Side-chain preferences of a nanobody designed against Treponema LolA

A tyrosine on a loop of the target, the outer membrane lipoprotein carrier protein LolA from Treponema, offers a binder both an aromatic ring and a hydroxyl group. It belongs to a site formed by largely hydrophobic strands and more polar loops. The structures and effects on binding described here come from a prediction model, so they are plausible estimates and not measurements.

The target sequence is: MKKNITTILFVLISSFCFSQNITTAGDFFSSVSDRYAQIQDYIVDMNITVGSSTQQATAMFKRPDKLRLDFKSPAEQCIVFNGNTLSIYLPQYRTILTQDVEQSNAGGSSLATPQGLSLIKRGYTIQYDATSAPQPLEEGSSENVIILLMNRKSATETFKTLRVMIYPDGKLIRRIEAIPVSGGKITFDFYNYRINAGVGSKNFVFDAPSTAKSFNDFLFVD

The starting nanobody (VHH) is: EVQLLESGGGEVQPGGSLRLSCAASGFTFSRYQMSWYRQAPGKQREWVSVISFFYQAAYAESVKGRFTISRDNAKNTLYLQMSSLRAEDTAVYYCAKTNDVLFWVVRSDTTYWGQGTLVTVKP

Structure prediction before any mutation:
Amino acid sequence: MKKNITTILFVLISSFCFSQNITTAGDFFSSVSDRYAQIQDYIVDMNITVGSSTQQATAMFKRPDKLRLDFKSPAEQCIVFNGNTLSIYLPQYRTILTQDVEQSNAGGSSLATPQGLSLIKRGYTIQYDATSAPQPLEEGSSENVIILLMNRKSATETFKTLRVMIYPDGKLIRRIEAIPVSGGKITFDFYNYRINAGVGSKNFVFDAPSTAKSFNDFLFVD
Amino acid sequence: EVQLLESGGGEVQPGGSLRLSCAASGFTFSRYQMSWYRQAPGKQREWVSVISFFYQAAYAESVKGRFTISRDNAKNTLYLQMSSLRAEDTAVYYCAKTNDVLFWVVRSDTTYWGQGTLVTVKP
């Protein structure tokens, strides 16, 4: 009887239609961007890895664009963006670097912010990296992520490529692998998010030892 | 005019050592991050090491523990001390300058390259 074959075919078609109901990479990224746009503040633990070198920090974000990194390694190293001025304390040299910046160019460490995600949306193509399904962060990991692959649209973009790994349920960024125009791959890891923790604006007032030597406009030498 | 002139390449036996130098001119050397890259025949140029103007350094995994980047700001010179050399280290080595200050604070600026110096590790 041919009716059983027809029934199997409809079931298979339904399965394929269900599996084809997959959000495009661009739409998935927009949903991540929308998630971050609703966040008032967060605290997150960060690792920044270049080659064999890893620095460890706790990051605080406050809307619209304030960012603070307090480093555990190197100890007492600090980065603060208060919305206008980028300040960096390098304790091993007792040195403060400051730069007044336009909002859009605060650097790669700000990618997991509403402003950073907006820059990605405008400046990068976005596709799934091999699959749209959640997969382990790495072999043996218990953490599952969706991986997006991004290529710059223009030679003016800071990074040639980005691989962004996102928790599927919370739509929070777990890892960014960034390949700059010049330099080695940079890996940003984000974990232990505390969303809307009530981060006060006073955390973004830069404060460093009075004995530290200050260098202004360090990004625009020559 | 930014100029970067590499030297110190040559032939070496496996396990040997070489010290590469890069003489820099045309910019305020002491204020810039400096990098080493290499390109093996038929391969893409790959990053080897970077040093900030405050002497923070990072290395590619393939060279960690064998290579040491350093700088002499008084002499406007970047160095790469290579030891425990292997056949896979055979490449043209390039000195590079960007406007970056720290290796994770990256700008989309022009990279300036030297001419390169050849390192050959004999089998």

Numbering is sequential along each chain and follows no antibody scheme. At the start, the binder's CDR2 lies against that tyrosine, Y93, and the target's L90 and L97. CDR3 covers strand residues, CDR1 reaches the target's C-terminus, and the framework meets loops around the target's G51 and G183.

The first candidate carries Q56T in CDR2 and T111Q in CDR3, replacing residues that hydrogen-bond to the target's Q77 and S182, respectively. With these mutations, the binder is predicted to hold the target less firmly. No reliable bound structure emerges. Shortening one polar side chain and lengthening the other could misalign both bonds.

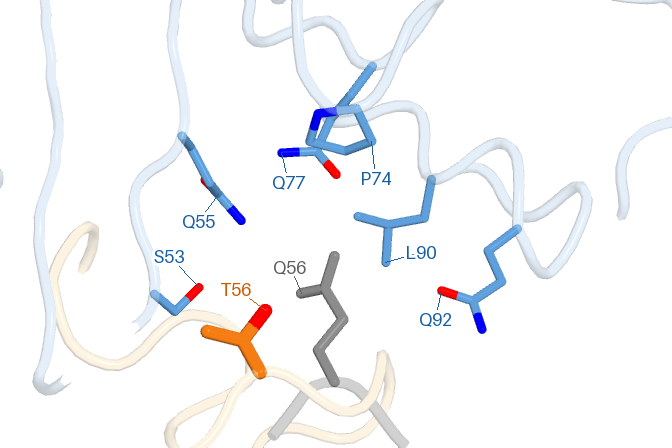
Q56T is shown near the target's Q55 and Q77, with the old side chain gray, the new one orange and target residues blue. In every panel, a dashed line is a polar contact in that particular model; the text goes by what most predictions agree on, which may be fewer bonds.

The binder is next altered by S108E, at a CDR3 serine without lasting target contact. Its modelled grip is thereby loosened, and its placement becomes uncertain. No lost serine contact explains this, but glutamate's bulk or charge may disturb the loop.

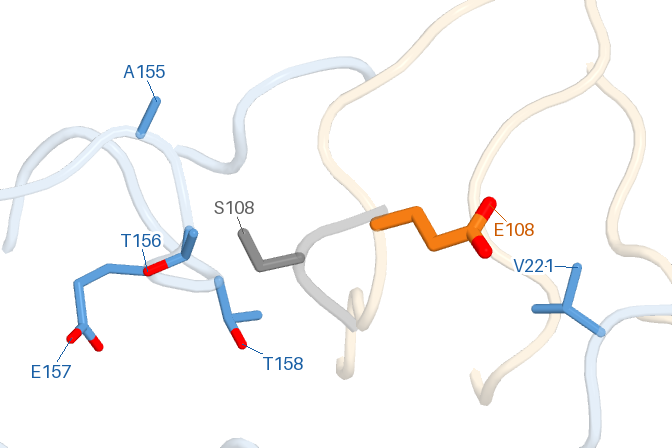
S108E is shown with the target's T156, E157 and T158.

F54I and Y55G change neighbors in CDR2. The binder's F54 rests on the target's L90, Y93 and L97 and hydrogen-bonds to Y93 through its backbone, while Y55 also leans on Y93. The pair is expected to lower affinity. The complex is poorly defined, perhaps because glycine removes a packing ring and makes the loop more flexible.

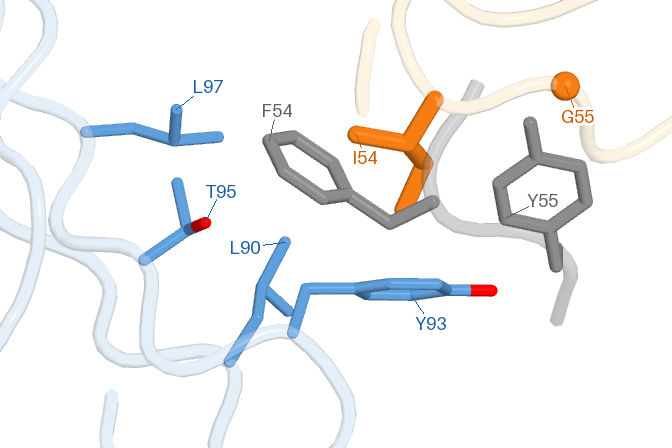
F54I and Y55G appear beside the target's L90, Y93 and L97.

F54R replaces the same phenylalanine, and T111Y replaces the threonine bonded to the target's S182. With both, the binder may well bind less avidly, according to the prediction. New contacts cannot be assigned, but a charge beside leucines and a large ring in place of a compact residue are both plausible costs.

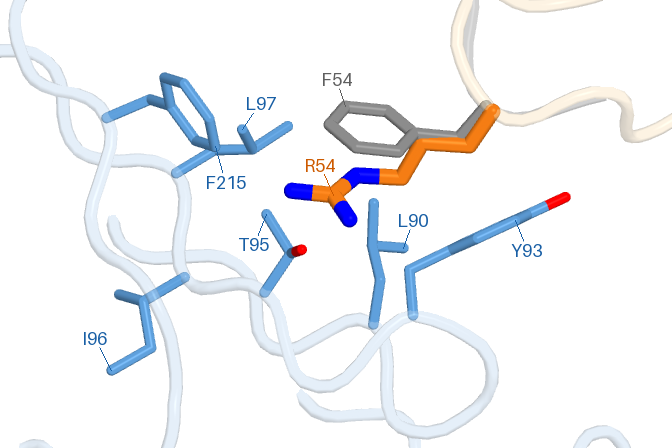
F54R is laid onto the earlier design's pose, near the target's L90, Y93 and L97.

Another candidate combines Y32F in CDR1 with F53E in CDR2. Y32 hydrogen-bonds to the target's D222 and the backbone of its V221, and F53 lies on the target's L97. After these mutations, computed affinity is lower, with no settled binding orientation. Losing the tyrosine hydroxyl or placing a carboxylate against leucine could each be responsible.

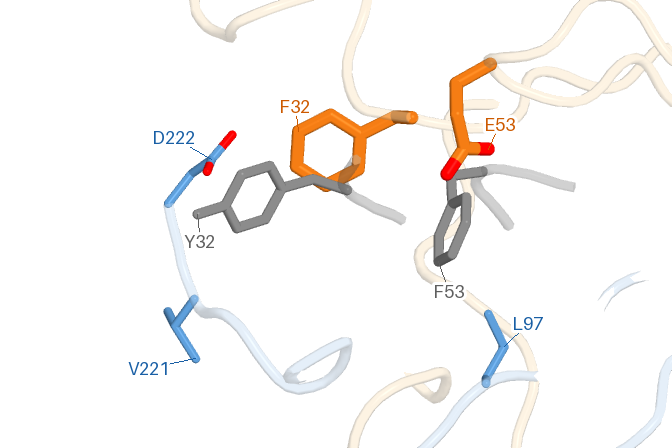
Y32F and F53E are drawn with the target's L97, V221 and D222.

Y55R replaces a ring that touches the target's Y93, and S108K replaces the unengaged CDR3 serine. With this pair, the modelled binder holds the target less firmly and finds no dependable position. Both sites have now fared poorly twice, which hints that ring packing matters at 55 and that reversing the charge is no remedy at 108.

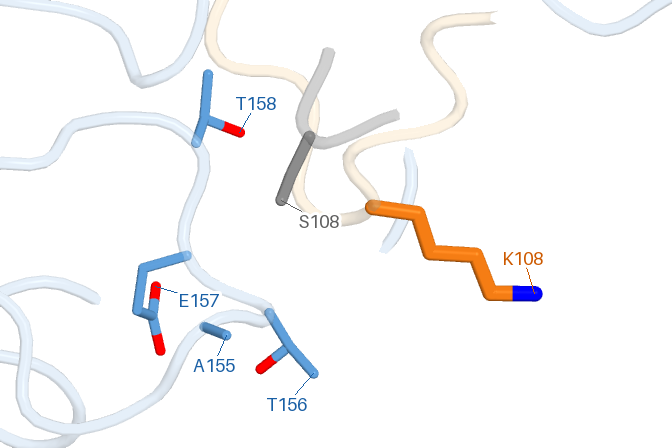
S108K is shown beside the target's loop from A155 to T158.

The binder is then altered by A58N and T111H, where the CDR2 alanine touches the target's V50 and the threonine bonds to its S182. The predicted grip is loosened, and the interface cannot be read reliably. Asparagine may be too large or polar against valine, and histidine, like glutamine and tyrosine, may crowd position 111.

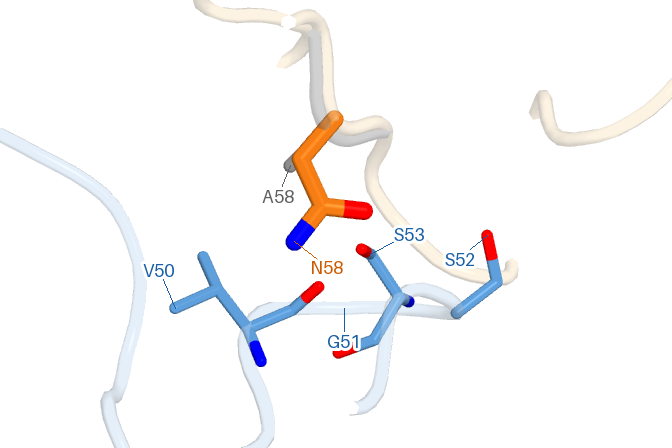
A58N is superimposed on the earlier design's pose, near the target's V50, G51 and S52.

F54M and S108R revisit the phenylalanine beside the target's Y93 and the serine that lacks a partner. Together they are expected to lower affinity, and the bound arrangement is unresolved. Flexible methionine may fit the hydrophobic patch less well, but arginine could be enough, since every long, charged residue tried at 108 accompanies a setback.

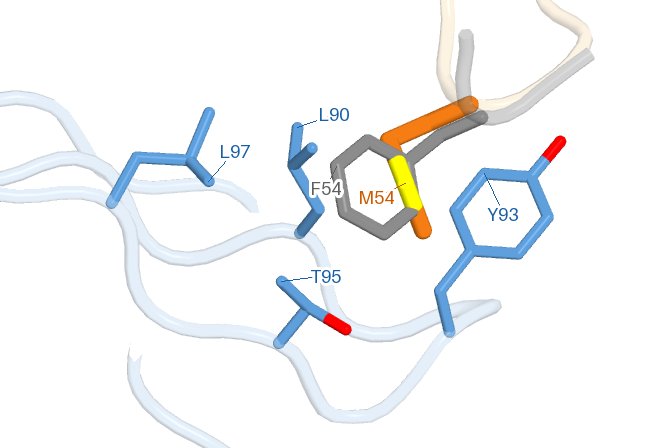
F54M is shown with the target's L90, Y93 and L97.

F54I is now paired with V105L, again on the starting design. F54 sits against the target's L90, Y93 and L97, whereas V105 in CDR3 has no stable partner. With this pair, the binder is predicted to bind far more avidly, and it becomes the best design so far. L105 reaches the target's I88, A106, G107 and F218. I54 keeps the contacts with L90 and Y93 but gives up L97, and the binder's Q56 loses its bond to the target's Q77. The longer leucine probably fills hydrophobic space beyond valine's reach, although neither mutation is tested alone. Isoleucine is evidently acceptable at 54 here, which casts suspicion on Y55G in the earlier pairing.

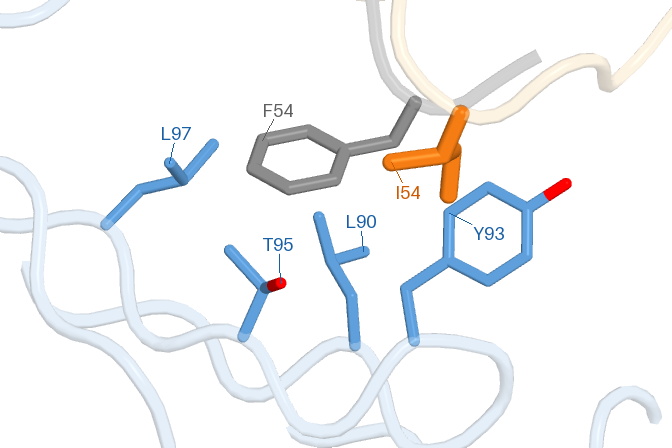
F54I is drawn beside the target's L90, Y93 and L97.

On that background, F103L replaces a CDR3 ring resting on the target's V50 and S53. After this mutation, computed affinity is higher, and the leucine is carried forward. It only grazes the target's V50, S53 and I186, so local packing does not explain the gain. Elsewhere, the binder's R31 forms hydrogen bonds to the backbone of the target's D217 and F218, while the binder's W104 loses contact with Q77 and L90. The smaller side chain may let the binder settle differently.

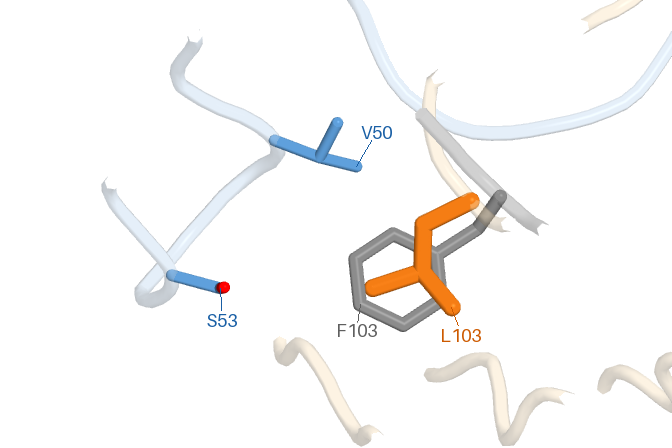
F103L appears with the target's V50 and S53.

The next candidate adds D109N and T111V in CDR3. D109 merely brushes the target's A155, T156 and V181, and T111 both touches and hydrogen-bonds to S182. With these mutations, the modelled binder holds the target more firmly and becomes the best design so far. N109 hydrogen-bonds to the backbone of the target's A155 and T156, and V111 lies against V181 and S182. An amide can donate hydrogen bonds to backbone carbonyls, as a carboxylate cannot, and valine keeps the compact, branched shape that the earlier replacements at 111 lack. Either feature could contribute.

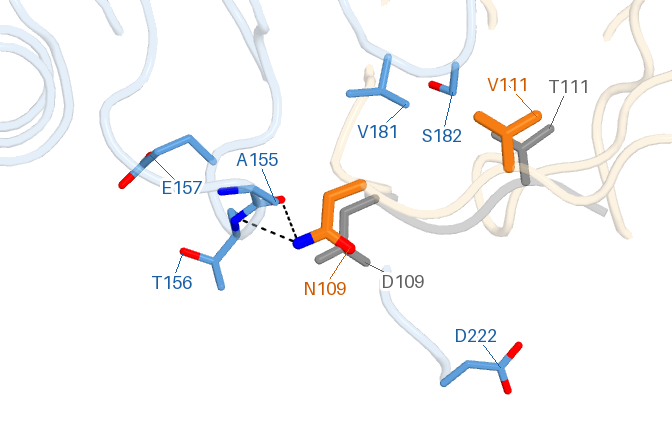
D109N and T111V are shown with the target's A155, T156, V181 and S182.

The binder is then altered by A57T in CDR2 and L103F, which restores the original ring. A57 makes only glancing contact with the target's S53, as L103 does with V50 and I186. The predicted grip is tightened, and both mutations are kept. F103 again rests on the target's V50 and S53, and the neighboring W104 gains packing against Q55, Q77 and L90, though it loses I48 and a hydrogen bond to Q55. T57 still scarcely reaches S53, so its contacts reveal no benefit. Because exchanges in both directions at 103 accompany gains, the preference there may depend on the surrounding mutations, or threonine may help indirectly.

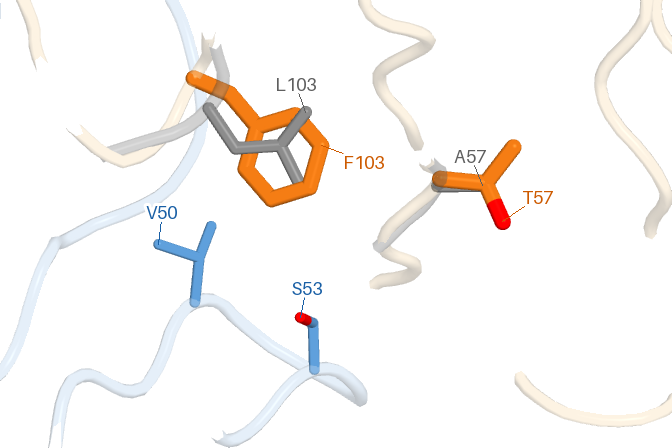
L103F and A57T are drawn near the target's V50 and S53.

N99T and N109D both fall in CDR3. N99 lightly touches the target's D222, and N109 lies against T156 and hydrogen-bonds to its backbone. The pair is expected to lower affinity greatly and is not retained. T99 has no lasting partner, and D109 stays against T156 without the hydrogen bond. The binder's Y55 also loses contact with the target's Y93, and Y59 loses its backbone pairing with the target's S52. This fits a need for a hydrogen-bond donor at 109, although threonine at 99 may also distort the loop.

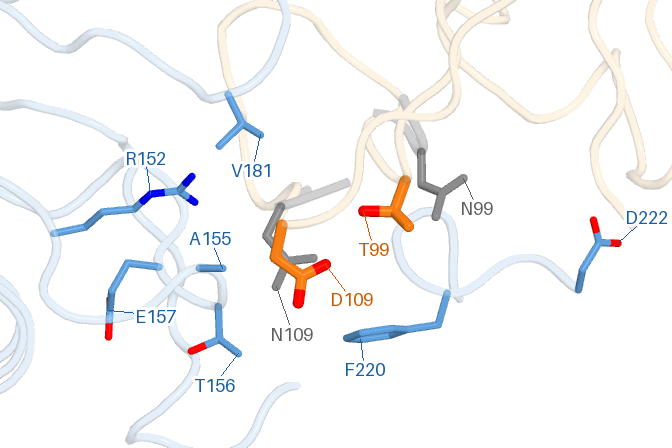
N109D and N99T are shown with the target's A155, T156 and D222.

A58K replaces the alanine against the target's V50, and R107T replaces a CDR3 arginine whose backbone hydrogen-bonds to the target's T158. With both, the modelled binder may well bind far less avidly than the best design so far, and no trustworthy complex emerges. Lysine, like asparagine, may not fit the space at 58. Threonine could in principle keep the backbone bond at 107, but its branching may change the loop's shape.

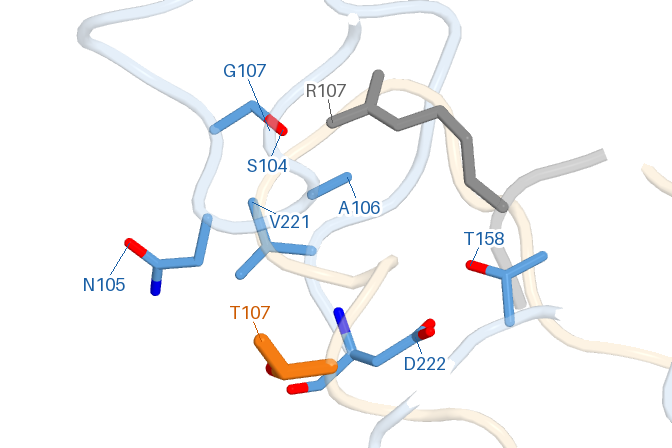
R107T is laid onto the earlier design's pose, near the target's N105, A106 and T158.

The best design overall carries F54I, A57T, V105L, D109N and T111V, with phenylalanine restored at 103. It is predicted to bind far better than the start, through a confidently modelled interface.

Its sequence is: EVQLLESGGGEVQPGGSLRLSCAASGFTFSRYQMSWYRQAPGKQREWVSVISFIYQTAYAESVKGRFTISRDNAKNTLYLQMSSLRAEDTAVYYCAKTNDVLFWLVRSNTVYWGQGTLVTVKP

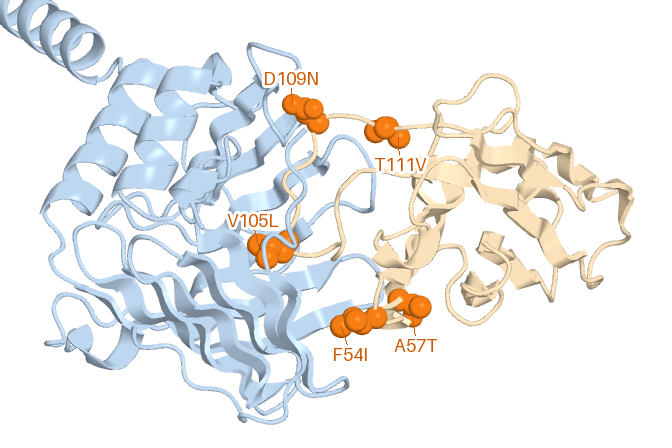
The whole final complex is shown with the target pale blue, the binder pale orange and the side chains that differ from the start as orange spheres.

The predictions favor a binder that covers the target's strands with a hydrophobic CDR3 segment from L102 to V106. Within it, F103 meets the target's V50, W104 meets I79 and L90, L105 reaches I88, and V106 meets F159 and I186. In CDR2, they favor hydrophobic side chains at 53 and 54 against the target's leucines, a ring at 55 against Y93, and a small residue at 58 against V50. The framework's Y37 and W47, never varied, support this core.

Along the target's loops, the favored design has an amide at binder position 109 to bond with the backbone of T156, a compact valine at 111 against V181 and S182, and backbone hydrogen bonds from Y59 and R107 to the target's S52 and T158. The predictions argue against charges at binder positions 53 to 55, glycine at 55, larger residues at 58 or 111, aspartate at 109, and long, charged residues at 108. Of these changes only S108E is tested alone, so the other cautions are inferences from paired mutations.